# Side-chain substitutions in a minibinder against a Microbacterium polyketide cyclase family protein

The target was a Microbacterium protein of the polyketide cyclase/dehydrase and lipid transport family.

Target sequence: MSEPSADPPVGIPVDSGAGGDDGVAIRVARSGGIAGMTRRWSVQPSGGEAAHWIVLVEQCPWDEKVPRDTGADRYSWRIEVRIRRERHEQVIPEEHLLGPWRALVDAVQEADAGTTRI

Starting binder sequence: NEEEMQRRLNALFREYLGVVAVKIRLYNEIGRILRRIRALRRAGGPGAAEEIARLLRRKAEIEREAEVYSAIERAIFRQIRQVKQQHQQQ

In silico complex, binder last:
């Protein structure tokens, strides 16, 4: 199945060989707000660009617990990352999208806005 | 040629990562300020309102600085796109 939609599933095929996959896939989804809508952004950098994105991802504290905000009109952010065979996921309320999380989301949105994947 | 394009892109990405490092430090400081404000609101006491006001002013300063770096990030991404487009046009 080719990618007819804007949001392919997480899970990067190994296409350049059996080992040493340097691929990175990052997906960001913002859900909620008054309309309850979801928007998505993603980047799948290749080659030497992947290393730069890995640095951004590794600045984020994936192991820390993030308080959940259940406010009906608030945005919530889901951040999903695959680095080689490792997967990371975090859901962050808008009020807590700070530090490296904000930096990562900003970068993904900027890279996706130009339809260029970094 | 291709090697020159890659050198230019690598330099731009290194510059970008430097800007991100600054923004992460600024956002982390904002986080510390917010935790301090929350603690002051819980404890109360003499001077808490004045300290909260000072912390909010500091937070606003940091937010303005972070916005400057966000503009630099956008400029770097524009240059990255331009480098790629120039290579394709020849």

All structures and binding effects described here were predicted by computation rather than measured.

## Design 1

The binder carrying phenylalanine in place of Ile24 was predicted to bind far more weakly than the starting design. Ile24, on the binder's first helix, had packed against the target's Gln59 and Pro100. The variant had no reliable pose, suggesting that an aromatic ring fitted poorly there.

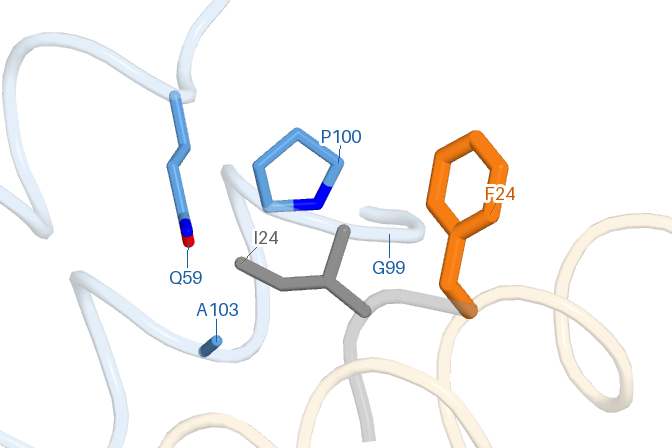
Phenylalanine (orange) in place of Ile24 (gray), with target Gln59, Gly99, Pro100 and Ala103 in blue. These views use one predicted model apiece and draw its polar contacts as dashes; the text follows the consensus of the predictions, so the two can differ.

## Design 2

Taken together, tryptophan in place of Ile24 and tyrosine in place of Phe77 weakened predicted binding relative to the start. Phe77, on the second helix, had rested against target Glu110 and Ala111. The complex could not be modelled confidently, and although bulk at position 24 was again suspect, neither substitution was isolated.

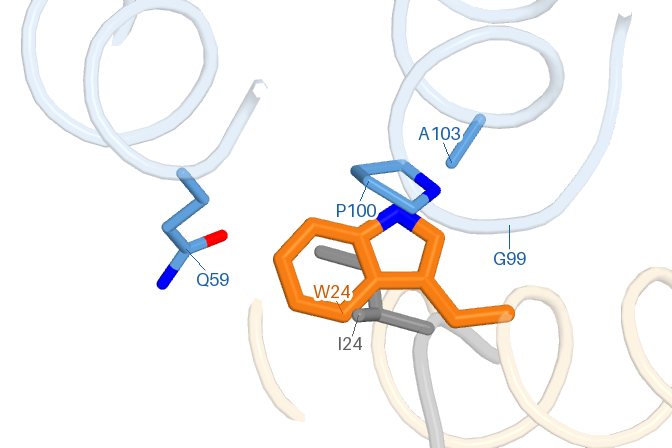
Tryptophan in place of Ile24, with target Gln59, Gly99, Pro100 and Ala103.

## Design 3

Isoleucine in place of Tyr27 seemed to hurt predicted binding severely, so the starting design remained the current lead. This first-helix tyrosine had covered the target's loop residues Leu98 and Gly99. No dependable pose emerged, perhaps because isoleucine lacked the ring's reach.

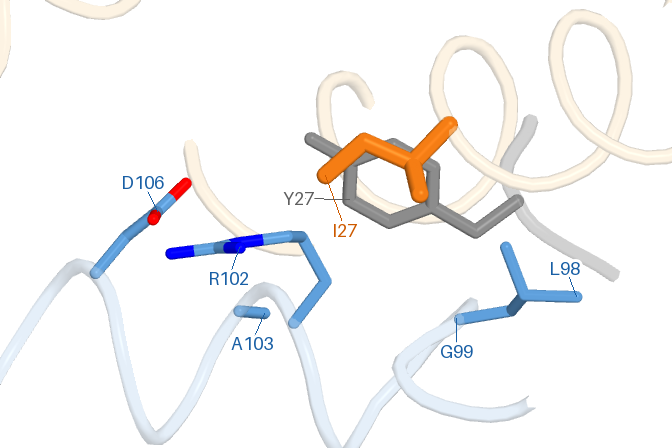
Isoleucine in place of Tyr27, with target Leu98, Gly99 and Asp106.

## Design 4

The variant with valine in place of Ile24 and tyrosine in place of Phe77 was expected to bind more avidly than the start and became the current lead. Val24 met target Gly99 and Pro100, leaving Gln59, while Tyr77 kept Glu110 and Ala111 and also reached Trp53. Binder Arg74 gained packing against target Glu110, whereas binder Arg81 lost its salt bridge there. This design alone could not apportion the credit.

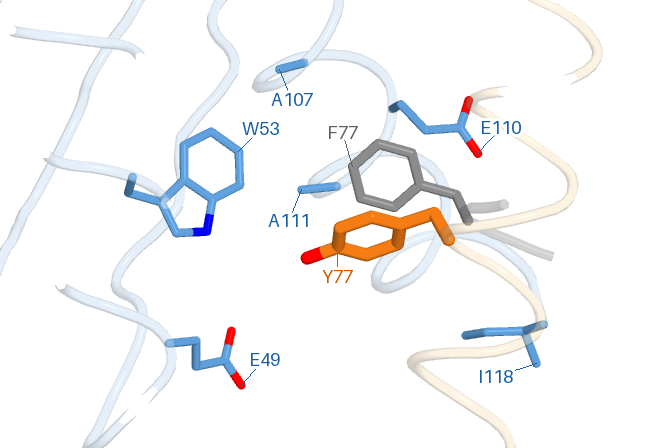
Tyrosine in place of Phe77, with target Trp53, Glu110 and Ala111.

## Design 5

With tyrosine in place of Lys84, the binder underperformed the current lead in modelled binding. A salt bridge from the second helix to target Glu49 became simple packing, suggesting that the charge mattered. Binder Tyr16 and Arg81 also lost contact with target Ala107 and Gly114, respectively.

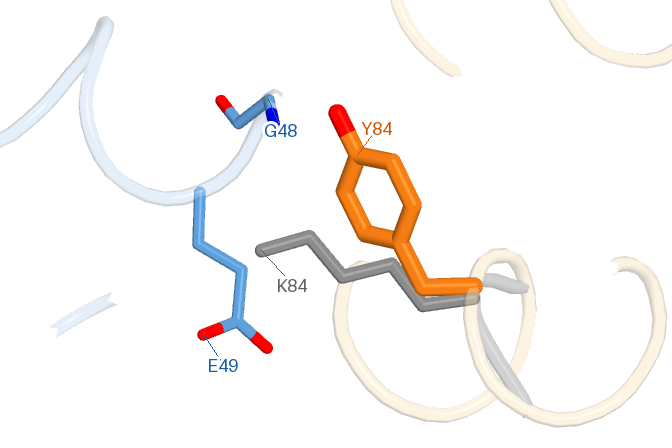
Tyrosine in place of Lys84 near target Gly48 and Glu49, with the old binder superposed on the new pose.

## Design 6

Taken alone, histidine in place of Ser70 gave looser predicted binding than the current lead. The second-helix serine had only grazed target Asp106, whereas histidine packed against it. That added contact did not explain the decline.

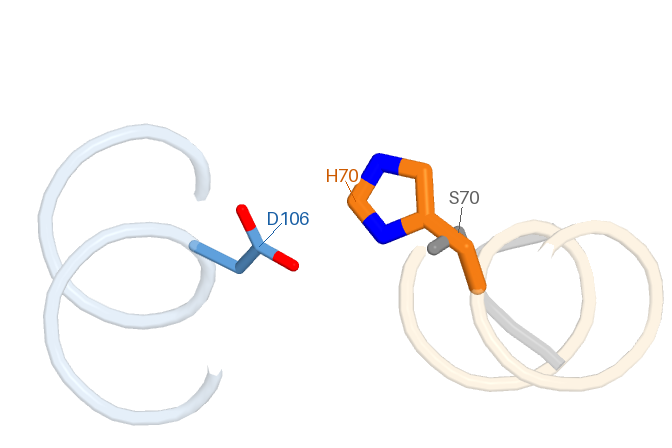
Histidine in place of Ser70, beside target Asp106.

## Design 7

Tyrosine in place of Arg74 appeared to damage computed binding badly. The arginine, on the second helix, had lain against target Glu110, and the variant could not be placed with confidence. A rigid, neutral ring may have suited this acidic neighbour poorly.

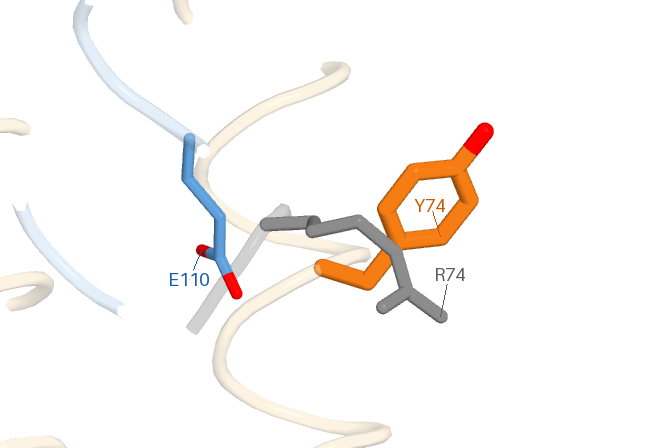
Tyrosine in place of Arg74, beside target Glu110.

## Design 8

The variant with leucine in place of Val24 was expected to bind far less avidly than the current lead. Valine had packed against target Gly99 and Pro100, but leucine gave no trustworthy pose. Together with the aromatic variants, this suggested a preference for compact, beta-branched side chains.

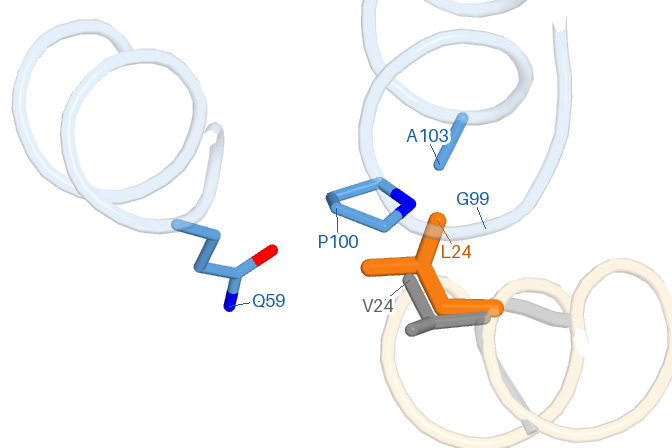
Leucine in place of Val24, superposed on the earlier pose, with target Gly99 and Pro100.

## Design 9

The binder carrying lysine in place of Arg74 fell far short of the current lead in predicted binding. Arginine's packing against target Glu110 gave way to an uncertain pose. Retaining the positive charge was apparently insufficient in this background.

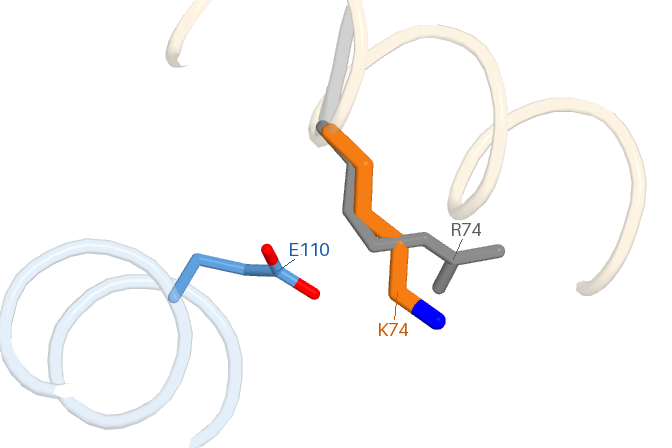
Lysine in place of Arg74, beside target Glu110.

## Design 10

On its own, glutamate in place of Lys23 made predicted binding much weaker than that of the current lead. The first-helix lysine had formed a salt bridge with target Asp106. Reversing the charge probably turned attraction into repulsion, and no convincing complex was obtained.

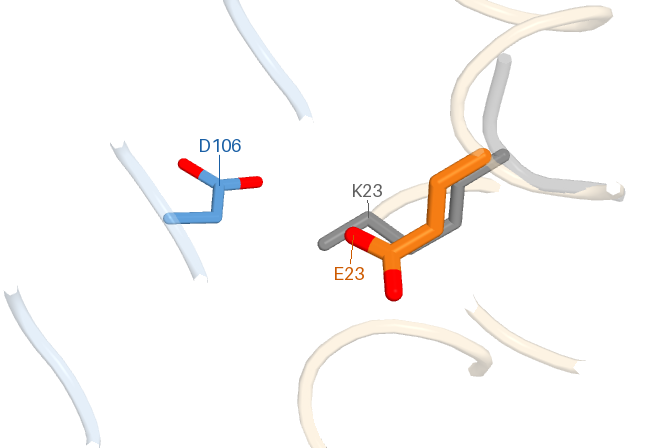
Glutamate in place of Lys23, superposed on the earlier pose, with target Asp106.

## Design 11

Isoleucine in place of Val24 seemed to help predicted binding, and this design became the current lead. Isoleucine kept the contacts with target Gly99 and Pro100 and added Ala103, plausibly through its extra carbon. The binder now differed from the start only by Tyr77, so the gain in Design 4 could be assigned to that tyrosine.

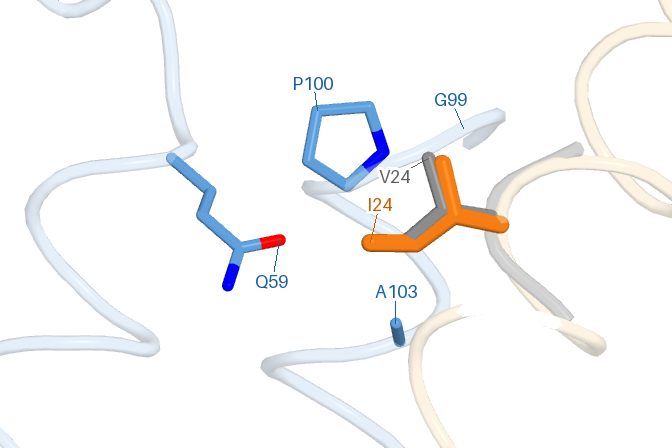
Isoleucine in place of Val24, with target Gly99, Pro100 and Ala103.

## Design 12

The variant with alanine in place of both Tyr27 and Ser70 was expected to bind far less avidly than the current lead. Tyr27 had packed against target Leu98, Gly99, Arg102 and Asp106, hydrogen bonding to the last, while Ser70 had merely brushed Asp106 and Glu110. The pose became unreliable. Losing the tyrosine was the likelier cause, though the effects were not separated.

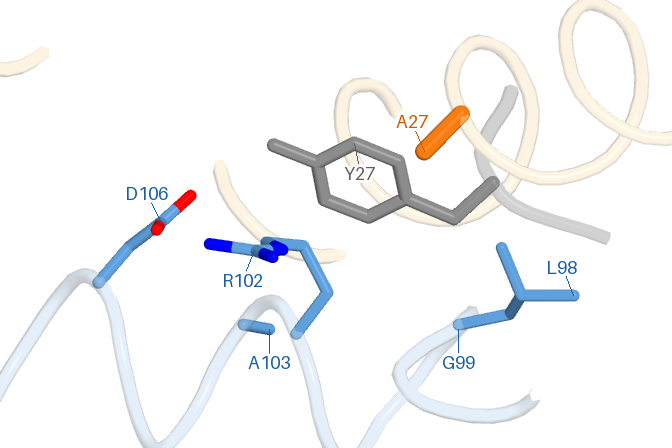
Alanine in place of Tyr27, with target Leu98, Gly99, Arg102 and Asp106.

## Design 13

With proline in place of Phe13, the binder greatly underperformed the current lead in computed binding. Phe13 had rested on target Glu49 and His52, and the variant found no credible pose. Proline removed the aromatic surface and may also have distorted the first helix.

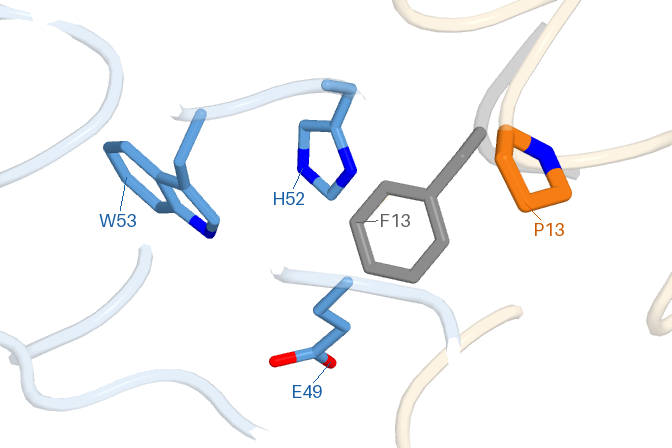
Proline in place of Phe13, with target Glu49, His52 and Trp53.

## Design 14

Taken alone, tryptophan in place of Glu73 gave far looser predicted binding than the current lead. The second-helix glutamate had packed against target Glu110 despite their like charges. Tryptophan removed that potential repulsion but left the pose uncertain, possibly because it was too bulky.

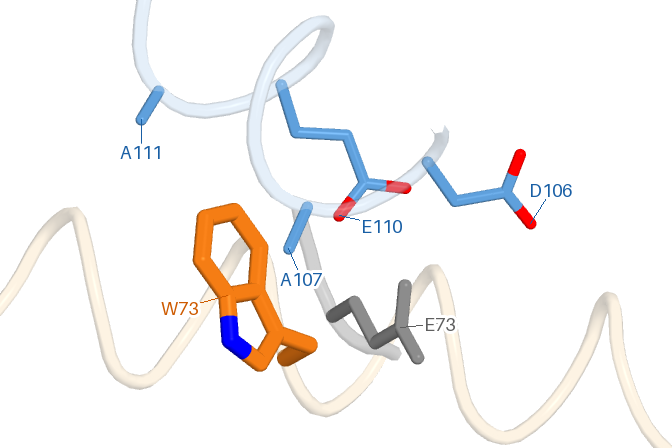
Tryptophan in place of Glu73, with target Asp106, Ala107 and Glu110.

## Design 15

Glutamate in place of Tyr16 appeared to help predicted binding greatly, and this design became the current lead. The first-helix tyrosine had touched target Ala107 and hydrogen bonded to Glu110, whereas glutamate lay against His52, a plausible polar partner.

Elsewhere, binder Arg74 gained a salt bridge to target Glu110, and binder Ile24 and Tyr77 regained target Gln59 and Trp53, respectively. The close approach of like charges between binder Glu73 and target Glu110 disappeared, although binder Leu17 lost target Leu56. The benefit may therefore have come from a resettling of the whole interface.

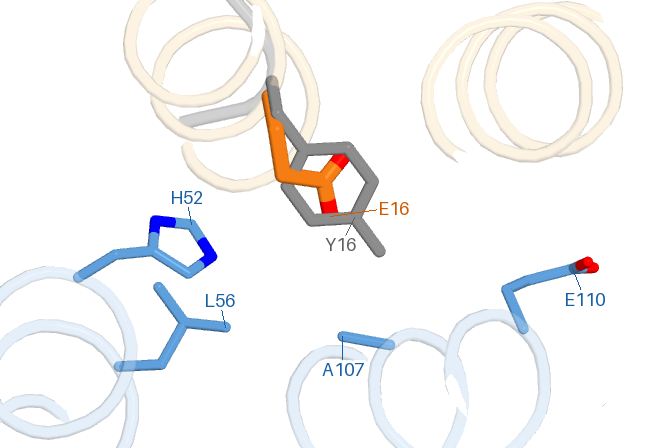
Glutamate in place of Tyr16, with target His52, Leu56, Ala107 and Glu110.

## Design 16

The variant with leucine in place of Phe13 and aspartate in place of Gly31 was expected to bind about as well as the current lead, which was retained. Leu13 preserved the contacts with target Glu49 and His52, and Asp31, further along the first helix, packed against Leu98, which glycine had scarcely reached. Binder Leu9 gained target Glu49, while binder Leu17 lost target Val55. The substitutions may have been individually neutral or may have offset each other.

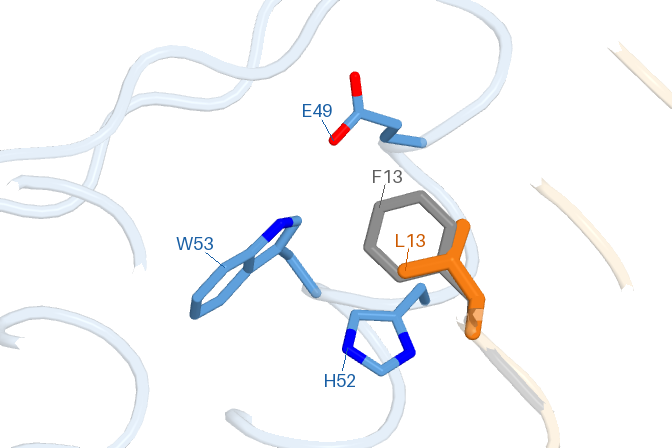
Leucine in place of Phe13, with target Glu49, His52 and Trp53.

## Design 17

The binder carrying leucine in place of Tyr27 and tyrosine in place of Arg81 underperformed the current lead in predicted binding. Leu27 kept target Gly99, Arg102 and Ala103 but lost Leu98 and the hydrogen bond to Asp106. Tyr81, on the second helix, still touched target Gly114 but lacked arginine's hydrogen bonds to the backbone of Glu110 and Ala113. Binder Leu17 regained target Leu56, and binder Glu73 left target Glu110. Lost hydrogen bonding at either substituted position could have accounted for the decline.

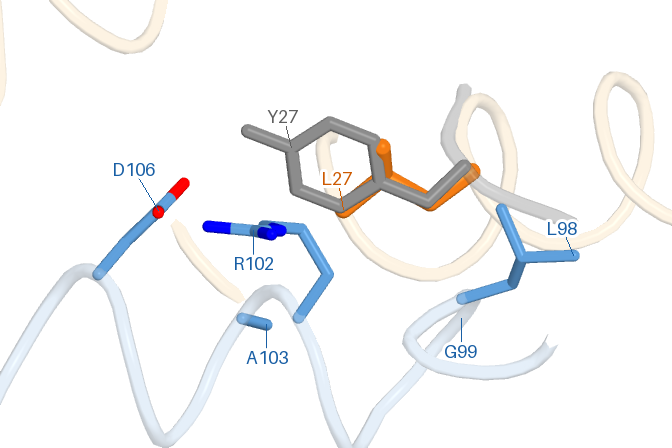
Leucine in place of Tyr27, with target Leu98, Gly99, Arg102, Ala103 and Asp106.

## Design 18

By itself, glutamine in place of Glu73 was predicted to make binding less tight than in the current lead. Both residues packed against target Glu110, and binder Glu16 gained a hydrogen bond to target His52. The contacts left the result unexplained.

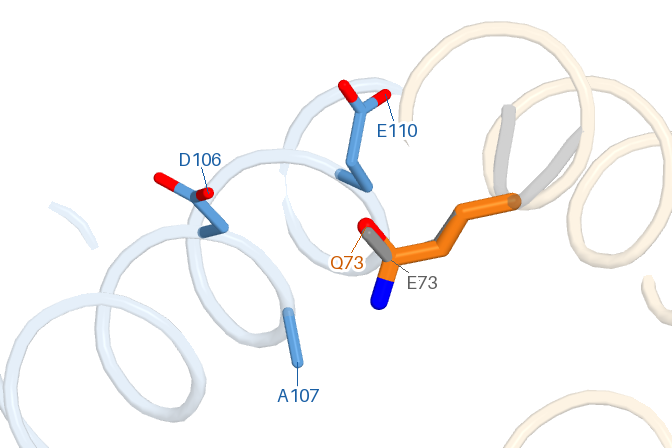
Glutamine in place of Glu73, with target Asp106, Ala107 and Glu110.

## Design 19

Lysine in place of Arg74 seemed neutral for predicted binding, and the current lead kept its arginine. Lysine reproduced both the packing and the salt bridge with target Glu110. The contrast with Design 9 suggested that tolerance of lysine depended on the surrounding binder residues, which now included Glu16 and Ile24.

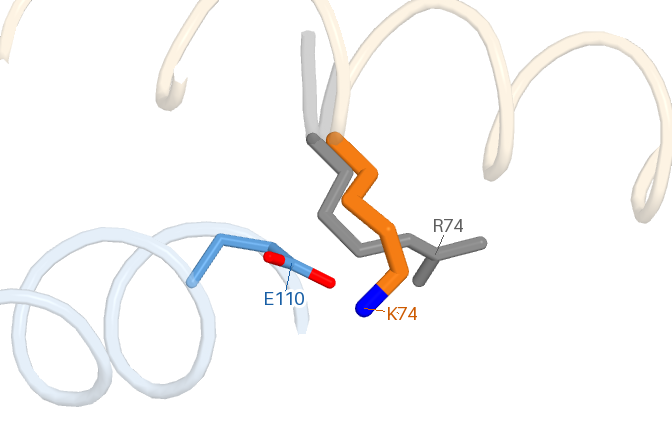
Lysine in place of Arg74, next to target Glu110.

## The final design and the target's preferences

Design 15 was the best overall and was predicted to bind far better than the start. It carried glutamate in place of Tyr16 and tyrosine in place of Phe77.

Final binder sequence: NEEEMQRRLNALFREELGVVAVKIRLYNEIGRILRRIRALRRAGGPGAAEEIARLLRRKAEIEREAEVYSAIERAIYRQIRQVKQQHQQQ

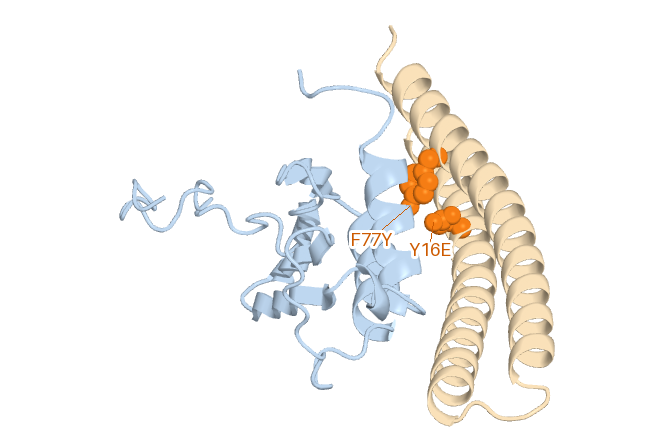
The final complex, with the target pale blue, the binder pale orange and the substituted Glu16 and Tyr77 side chains as orange spheres.

On the binder's first helix, the predictions favored glutamate at position 16 beside target His52, lysine at 23 paired with Asp106, and beta-branched isoleucine at 24 against Gln59, Pro100 and Ala103. They also favored tyrosine at 27, which covered the target's Leu98–Gly99 loop and hydrogen bonded to Asp106. Binder Phe13, Leu17 and Val20 supplied nonpolar packing, although the last two were never varied.

On the second helix, the predictions favored tyrosine at 77, reaching target Trp53, and retention of Ser70 and Glu73. Basic side chains completed the interface: arginine or, in the final background, lysine at 74 for target Glu110, arginine at 81 for the nearby target backbone, and lysine at 84 for target Glu49.

The predictions disfavored leucine or aromatic residues at binder position 24, smaller aliphatic residues at 27, proline at 13, charge reversal at 23, glutamine at 73, and aromatic rings at 70, 73, 74 or 84.